The surface this binder covers lies on the energy transducer TonB from Xanthomonadaceae, where a proline-rich loop near the start of the chain runs beside a set of strands. The binder is an antibody Fv with a heavy chain (HC) and a light chain (LC), each numbered sequentially rather than by an antibody scheme. All structures and binding effects here are computed estimates that await experimental confirmation.

Target sequence: APAAPGETLAPGDVPVPIPGQTPAPEYPPAAMRSGDQGTVLVRVEVGADGVPTSVEVAQRSGSRDLDRAAVNAVRQWRFQPAQRDGQAVAGAVTVPIDFKMR

Starting design: VH: EVQLVQSGAEVKKPGSSVKVSCKASGGTFAYYTISWVRQAPGQGLEWMGGILLLFGRENYAQKFQGRVTITADESTSTAYMELSSLRSEDTAVYYCARNFWLSLELTSWGQGTLVTVSS VL: NFMLTQPHSVSESPGKTVTISCTRSSGSIGGKYVYWYQQRPGSAPTTVIYRNSKRASGVPDRFSGSIDSSSNSASLTISGLKTEDEADYYCQSSDPFLNYLVFGGGTKLTVL

Predicted structure:
Amino acid sequence: APAAPGETLAPGDVPVPIPGQTPAPEYPPAAMRSGDQGTVLVRVEVGADGVPTSVEVAQRSGSRDLDRAAVNAVRQWRFQPAQRDGQAVAGAVTVPIDFKMR
Amino acid sequence: EVQLVQSGAEVKKPGSSVKVSCKASGGTFAYYTISWVRQAPGQGLEWMGGILLLFGRENYAQKFQGRVTITADESTSTAYMELSSLRSEDTAVYYCARNFWLSLELTSWGQGTLVTVSS
Amino acid sequence: NFMLTQPHSVSESPGKTVTISCTRSSGSIGGKYVYWYQQRPGSAPTTVIYRNSKRASGVPDRFSGSIDSSSNSASLTISGLKTEDEADYYCQSSDPFLNYLVFGGGTKLTVL
Repeated sequence: APAAPGETLAPGDVPVPIPGQTPAPEYPPAAMRSGDQGTVLVRVEVGADGVPTSVEVAQRSGSRDLDRAAVNAVRQWRFQPAQRDGQAVAGAVTVPIDFKMR
Repeated sequence: EVQLVQSGAEVKKPGSSVKVSCKASGGTFAYYTISWVRQAPGQGLEWMGGILLLFGRENYAQKFQGRVTITADESTSTAYMELSSLRSEDTAVYYCARNFWLSLELTSWGQGTLVTVSS
Repeated sequence: NFMLTQPHSVSESPGKTVTISCTRSSGSIGGKYVYWYQQRPGSAPTTVIYRNSKRASGVPDRFSGSIDSSSNSASLTISGLKTEDEADYYCQSSDPFLNYLVFGGGTKLTVL
């Protein structure tokens, strides 16, 4: 089953990105020239230290270039880890990466 | 503990715009989606759109695309919904509601803002 | 895009059980979470059931939620019906590819 929006648990149940430590993906030049736009849903497994241990596409945008750019960016993100009984634990979260022409 | 406080009731003329505010308390504002839901008198709930603050990510119901703009100001923990080209059928109570992250559960609701559109 | 269809109204006597249905028009209901909200006149809605079958805090265990994949529907069941249960009830779900919310049309529950 897909890891879609709406599967989110309560605060602390999943890792969440740290504001300011989420470098934006680079809009791929080929996708920009083609006018490709869309949203990539990226599933991230995050260790108790807040560092991604697995980054995969959960839902494709329709453009392989956009999907790849999203994964590459999210690998560089840092997370507040999930919590269990007040202690940091490994967890997983799905994040949306939007590519829009402005 | 978690509160969403909305701006007060408004009376508007057809053709004008309205901007309703929703101030949130509790939790880290950036991690929540603020949704806007309206309810015309005697009618059901109708989702208009929402914004996830961390990414500035907004999405709108197709019915309102082009007339609604949802924005947010993290520094004041306030979301805004602006609806333009008002018509009498836009008379409704407008609610903001909050969900954690990408959960689609609306866990907290504002008190509602009545917008009346009449000439 | 999809719709969620609820009966307009249901009624039942105190102490009895009522079931409010919520049928999804396209796509599988079983692959997406369904939420149920209660709304009393003049008040904002409040969650009674989240993620198909989980009760929100403070909600009595006589409220339950379920999914029926064969009819592509969700149900809210209220047993031991009390007069304070009289309210409007809305189901809500989403389409993960469209990343938006859909409400059912609402059901007015009358307790007589």

## Candidate 1: HC Arg57Glu and Phe100Leu

HC Arg57Glu reverses a charge in CDR-H2, and HC Phe100Leu removes a ring from CDR-H3. The starting design has no reliable placement on TonB, so the old contacts are unknown. This variant is predicted to bind worse than the start. Its placement is also uncertain, so contacts cannot explain the decline.

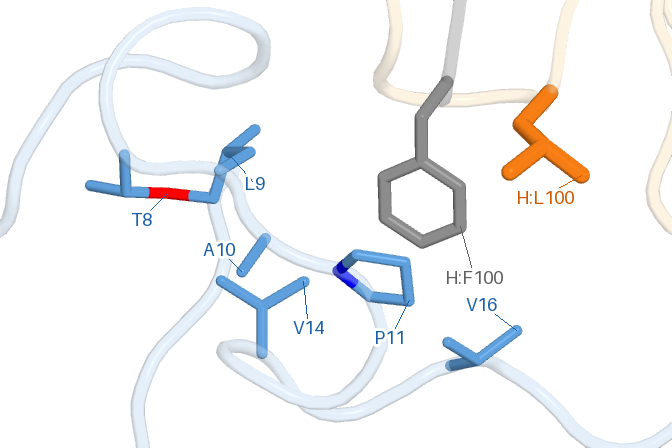
HC Phe100Leu is shown near target Leu9, Pro11 and Val14, with the old side chain gray, the new one orange and target residues blue. Dashes in these pictures mark polar contacts in a single prediction; the text counts only contacts that most of the models share.

## Candidate 2: HC Leu52Ser and Arg57Asp

HC Leu52Ser and Arg57Asp shorten two CDR-H2 side chains whose partners are unknown, making one polar and the other acidic. Introduced together, they impair predicted binding. No dependable pose emerges to show which matters more.

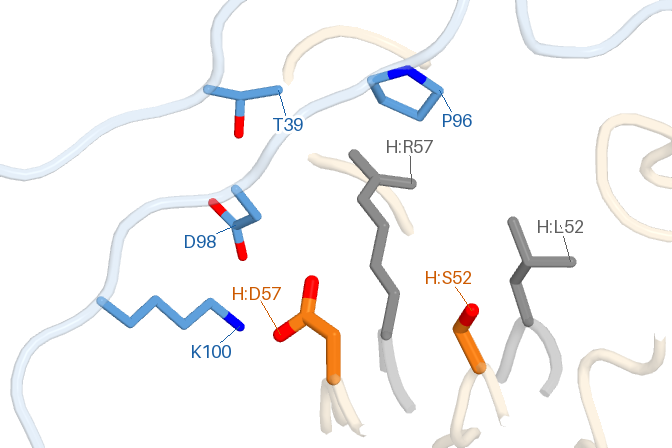
HC Arg57Asp and Leu52Ser appear with target Thr39, Pro96, Asp98 and Lys100.

## Candidate 3: HC Phe100Leu and Trp101Phe

HC Phe100Leu and Trp101Phe shrink neighboring CDR-H3 aromatics, neither with assignable contacts. The computed effect on binding is unfavorable. Both positions stay hydrophobic, so size or shape may matter, but the pose remains unresolved.

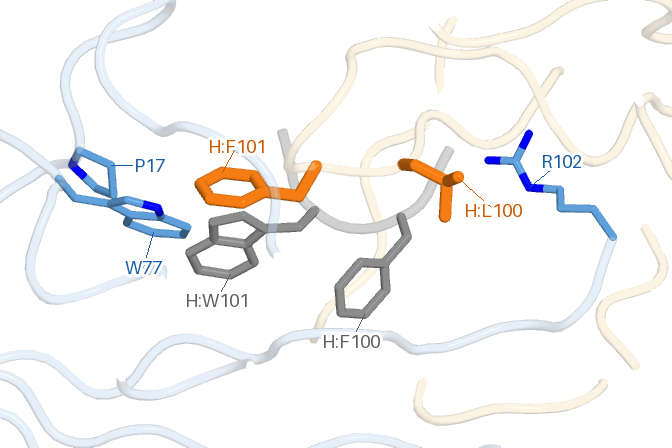
HC Trp101Phe and Phe100Leu appear with target Pro17, Trp77 and Arg102, the old binder laid onto the new pose.

## Candidate 4: HC Trp101Ser

HC Trp101Ser replaces a large indole, its partners still unknown, with a small polar group. Predicted binding worsens. Lost hydrophobic surface is a plausible cause, though there is no trustworthy structure to support it.

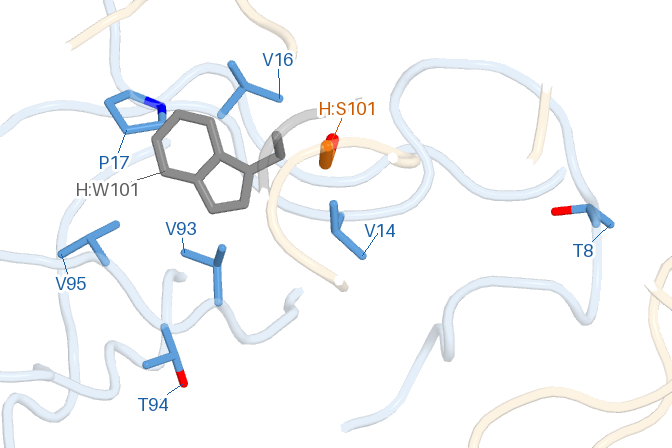
HC Trp101Ser is shown with target Val14, Val16, Pro17, Val93 and Val95.

## Candidate 5: HC Tyr31Phe and Phe100Leu

HC Tyr31Phe removes a hydroxyl from CDR-H1 and comes with HC Phe100Leu. Neither old residue has established contacts. The variant is expected to bind worse, and its uncertain pose offers no explanation. The start remains the best design so far.

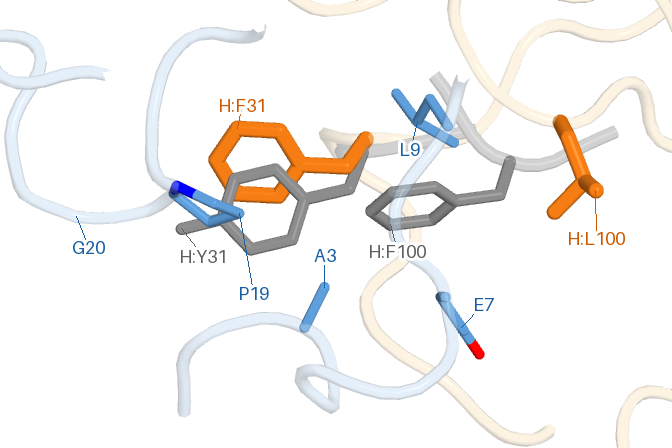
HC Tyr31Phe and Phe100Leu appear with target Glu7, Leu9 and Pro19, the old binder laid onto the new pose.

## Candidate 6: HC Leu54Ile and LC Phe97Tyr

HC Leu54Ile moves a side-chain branch in CDR-H2, and LC Phe97Tyr adds a hydroxyl in CDR-L3. The old contacts are again unknown. In this binder, the pair improves predicted binding, and both are carried forward.

The model now settles on a pose. HC Ile54 grazes target Pro17 and Pro19, while LC Tyr97 rests against target Leu41. Better fit to these nonpolar patches may explain the gain, but neither mutation can be credited alone.

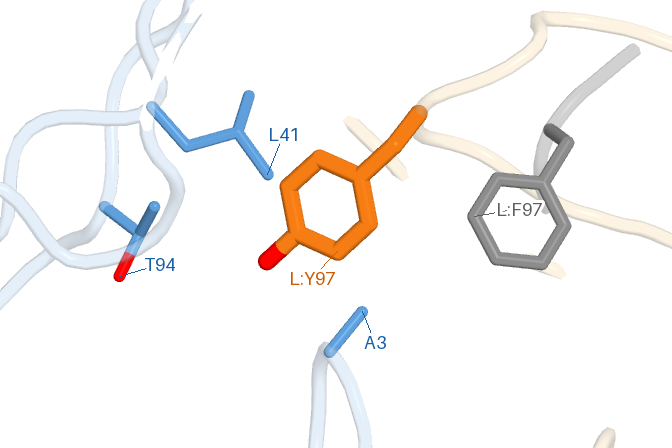
LC Phe97Tyr appears with target Ala3, Leu41 and Thr94, the old binder laid onto the new pose.

## Candidate 7: HC Phe100Thr and LC Arg51Lys

HC Phe100Thr removes a ring lying against target Leu9, Ala10 and Pro11. LC Arg51Lys alters a CDR-L2 residue that brushes target Glu7 and Thr8. Against candidate 6, the computed effect is strongly unfavorable, and the pose becomes unreliable. Threonine probably cannot cover the same nonpolar patch, though the lysine may also contribute.

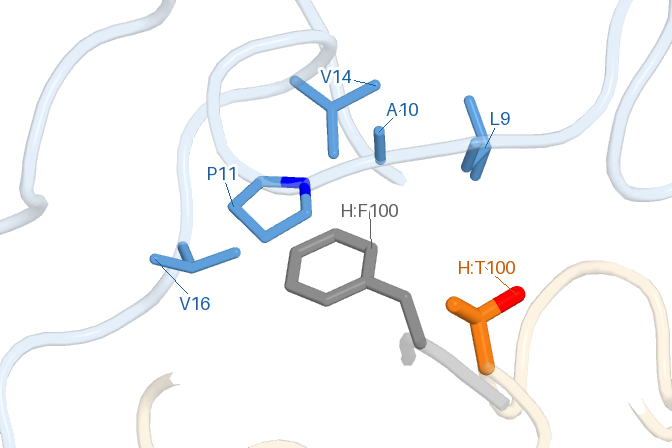
HC Phe100Thr appears with target Leu9, Ala10, Pro11, Val14 and Val16, the variant laid onto the earlier design's pose.

## Candidate 8: LC Arg51Phe

LC Arg51Phe puts a neutral ring in place of the arginine that lightly touches target Glu7 and Thr8. Predicted binding worsens sharply, and the binder loses its defined placement. A light contact can evidently belong to an important residue. This polar, acidic stretch may favor arginine's charge and hydrogen-bond donors.

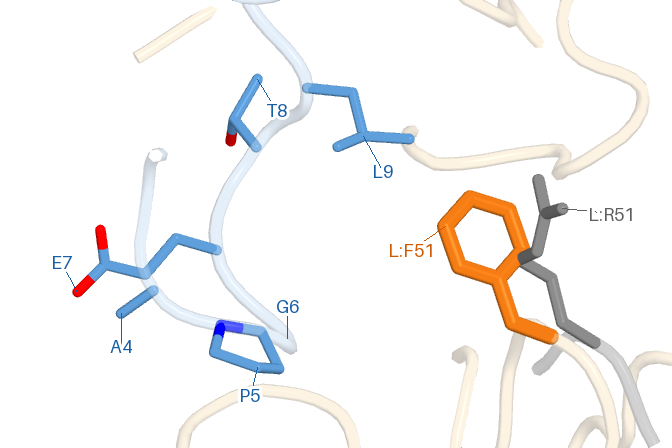
LC Arg51Phe is shown beside the target loop from Ala4 to Leu9.

## Candidate 9: LC Gly31Ser

LC Gly31Ser adds a small side chain at a CDR-L1 position with no persistent target contact. The variant is predicted to bind far better and becomes the best design so far.

The serine makes no lasting contact either, but other residues adjust. HC Tyr31 now meets target Pro11, HC Leu102 meets target Leu9, and LC Tyr97 hydrogen-bonds to the backbone of target Thr94. HC Trp101 leaves target Val16 and Pro17. The effect seems indirect: serine is less flexible than glycine and may steady the surrounding loops.

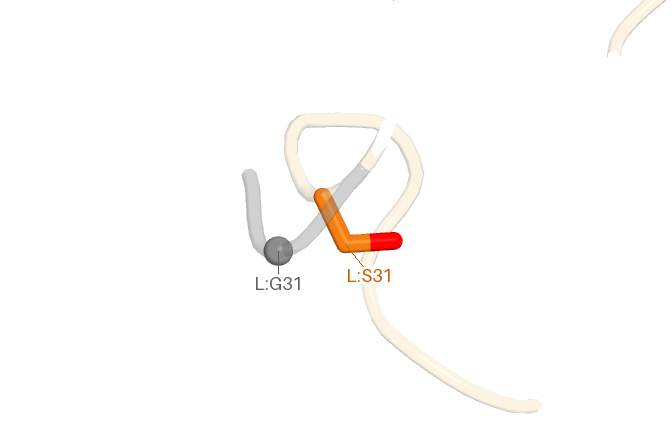
LC Gly31Ser is shown with no target residue close enough to draw.

## Candidate 10: LC Tyr50Arg and Ser94Gly

LC Tyr50Arg changes a framework residue that skims target Thr8, while LC Ser94Gly changes a CDR-L3 residue with no stable target contact. Together they improve predicted binding over candidate 9, and both are kept.

LC Arg50 lies along target Gly6, Glu7 and Thr8 and hydrogen-bonds to the Gly6 backbone. HC Thr107 also gains contact with target Thr8, while LC Gly94 stays unengaged. Arginine's reach and donor groups suit an exposed backbone, although its contribution is not isolated.

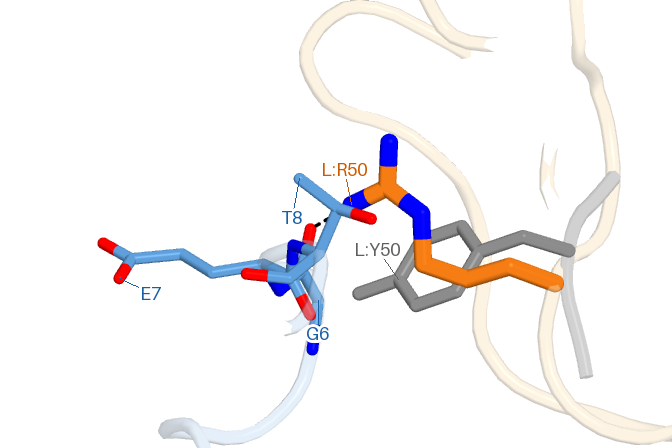
LC Tyr50Arg is shown with target Gly6, Glu7 and Thr8.

## Candidate 11: HC Ile54Leu and LC Arg50Tyr

HC Ile54Leu and LC Arg50Tyr restore two starting residues. The isoleucine sits against target Pro17 and Pro19, and the arginine spans target Gly6 to Thr8. The computed effect is unfavorable.

HC Leu54 retains only target Pro17, and LC Tyr50 meets target Leu9 without the backbone hydrogen bond. The pose shifts, taking HC Phe100 and Leu102 off target Val14 and onto Thr8. Either reversion could be loosening the fit along the loop.

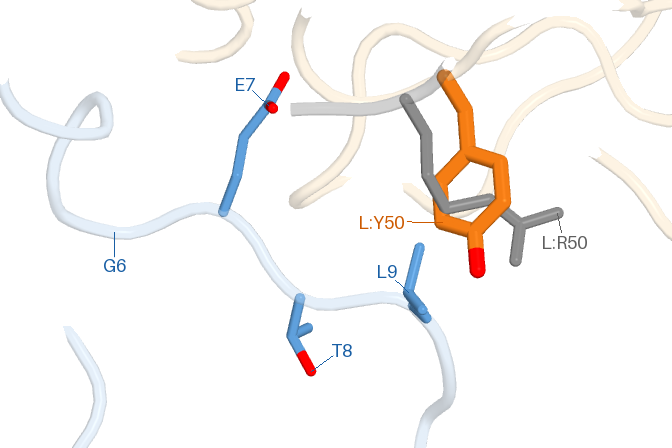
LC Arg50Tyr is shown with target Gly6, Glu7, Thr8 and Leu9.

## Candidate 12: HC Tyr31Met and LC Arg50His

HC Tyr31Met replaces a residue that touches target Pro11, Val16 and Pro19 and hydrogen-bonds to target Gln80 and the Pro17 backbone. LC Arg50His shortens the side chain that reaches target Gly6. Predicted binding falls steeply.

HC Met31 keeps target Val16 and Pro19 but neither hydrogen bond, and LC His50 finds no steady partner. New packing by HC Arg57 and Trp101 does not compensate. Lost polar contacts at both mutated sites are a likely cause.

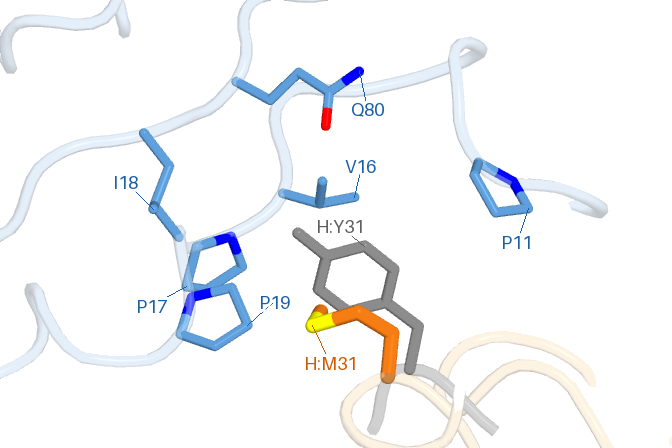
HC Tyr31Met is shown with target Pro11, Val16, Pro17, Pro19 and Gln80.

## Candidate 13: HC Phe55Pro and LC Arg50Gly

HC Phe55Pro replaces a CDR-H2 aromatic nestled among target Pro17, Trp77, Val95 and Pro96. LC Arg50Gly removes the side chain along target Gly6 to Thr8. The variant is expected to bind far worse.

HC Pro55 reaches only target Trp77, and LC Gly50 holds no contact. The binder shifts, and LC Tyr97 loses its hydrogen bond to target Thr94. Two separate anchors are probably weakened at once.

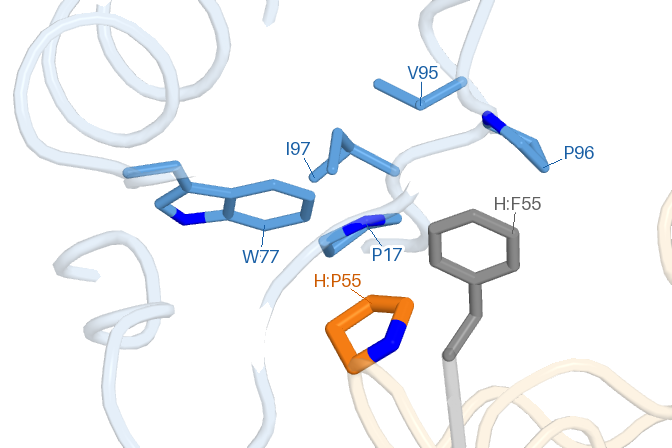
HC Phe55Pro is shown with target Pro17, Trp77, Val95, Pro96 and Ile97.

## Candidate 14: HC Phe100Asp and LC Arg50Tyr

HC Phe100Asp replaces the ring that now covers target Leu9, Ala10, Pro11, Val14 and Val16. LC Arg50Tyr removes the arginine bonded to target Gly6. The pair severely impairs predicted binding and leaves no credible pose. Burying a carboxylate in this nonpolar patch would probably be costly, on top of any loss at LC 50.

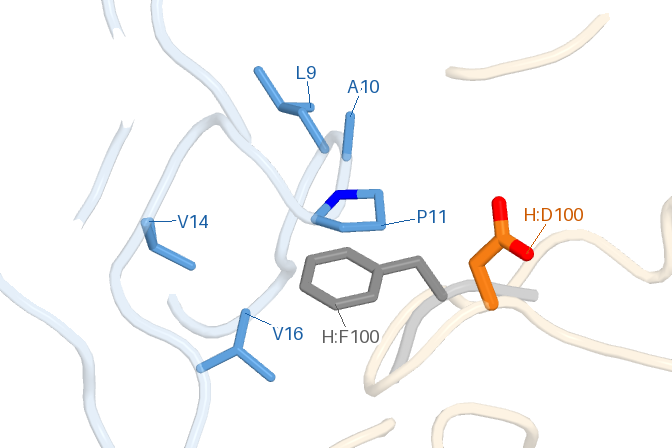
HC Phe100Asp is shown with target Leu9, Ala10, Pro11, Val14 and Val16.

## Candidate 15: HC Tyr32Val and Phe100Trp

HC Tyr32Val shrinks a CDR-H1 residue resting on target Pro11, while HC Phe100Trp enlarges the ring on the patch between target Leu9 and Val16. The computed effect is strongly unfavorable.

HC Val32 loses steady contact, and HC Trp100 meets only target Pro11 and Val16. In the shifted pose, HC Ser103 and the Leu104 backbone hydrogen-bond to target Glu7, but HC Glu105 loses its bond to target Thr8. The new bonds apparently cannot offset the poorer packing.

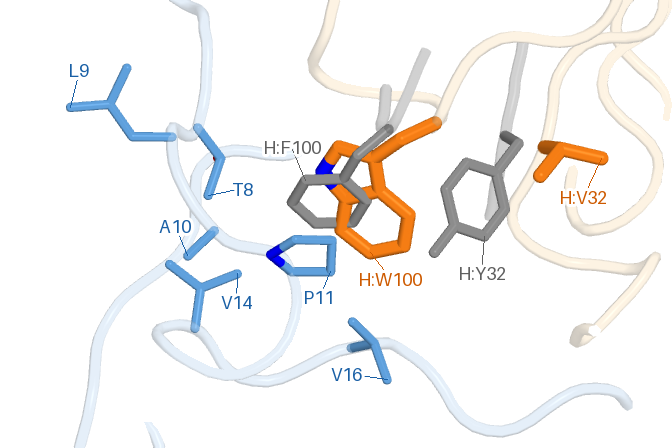
HC Phe100Trp and Tyr32Val appear with target Thr8, Leu9, Pro11, Val14 and Val16.

## Candidate 16: LC Lys54Ala

LC Lys54Ala trims a CDR-L2 residue that just reaches target Gly6. Predicted binding holds about level, and the mutation is not kept. Alanine makes the same marginal contact, suggesting that lysine's length and charge add little here.

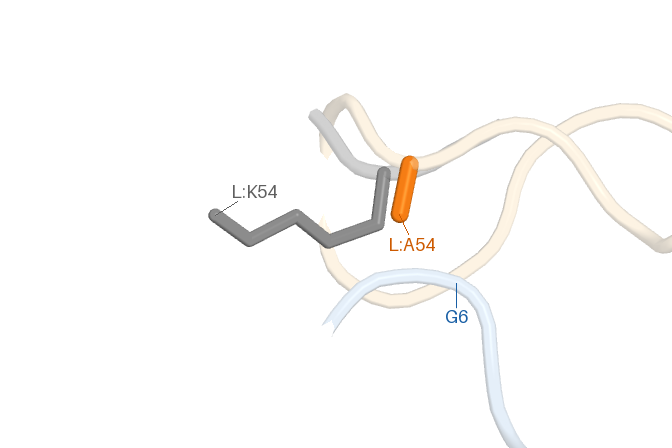
LC Lys54Ala is shown with target Gly6.

## The final design and what TonB favors

Candidate 10 is the overall best and is predicted to bind far better than the start, with a confidently modelled interface. It carries HC Leu54Ile and LC Gly31Ser, Tyr50Arg, Ser94Gly and Phe97Tyr.

Final design: VH: EVQLVQSGAEVKKPGSSVKVSCKASGGTFAYYTISWVRQAPGQGLEWMGGILLIFGRENYAQKFQGRVTITADESTSTAYMELSSLRSEDTAVYYCARNFWLSLELTSWGQGTLVTVSS VL: NFMLTQPHSVSESPGKTVTISCTRSSGSIGSKYVYWYQQRPGSAPTTVIRRNSKRASGVPDRFSGSIDSSSNSASLTISGLKTEDEADYYCQSGDPYLNYLVFGGGTKLTVL

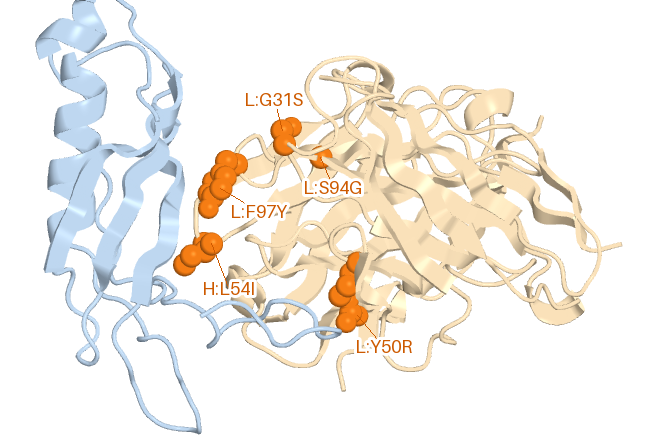
The final complex shows the target in pale blue and the binder in pale orange, with side chains that differ from the start as orange spheres.

The predictions favor well-fitted aromatic and aliphatic side chains over TonB's nonpolar surface. HC Phe100 covers the patch from target Leu9 to Val16, supported by HC Tyr32 and Leu102. HC Ile54 meets target Pro17 and Pro19, HC Phe55 bridges loop and strand, and HC Trp101 lies on target Val93 and Val95. Tyrosine suits HC 31 and LC 97, where it combines packing with backbone hydrogen bonds.

At the polar edges, the models favor long, charged side chains. LC Arg50 and Arg51 bond to the backbone of target Gly6 and Glu7, respectively. HC Glu105 bonds to target Thr8, and HC Arg57 forms a salt bridge with target Asp98. Away from direct contact, serine is strongly favored over glycine at LC 31.

The clearest substitutions to avoid, each tested alone, are phenylalanine at LC 51 and serine at HC 101. The predictions also disfavor an acid at HC 57 and every tested replacement of HC Tyr31, Tyr32, Phe55, Phe100 or LC Arg50, although that evidence comes only from paired mutations.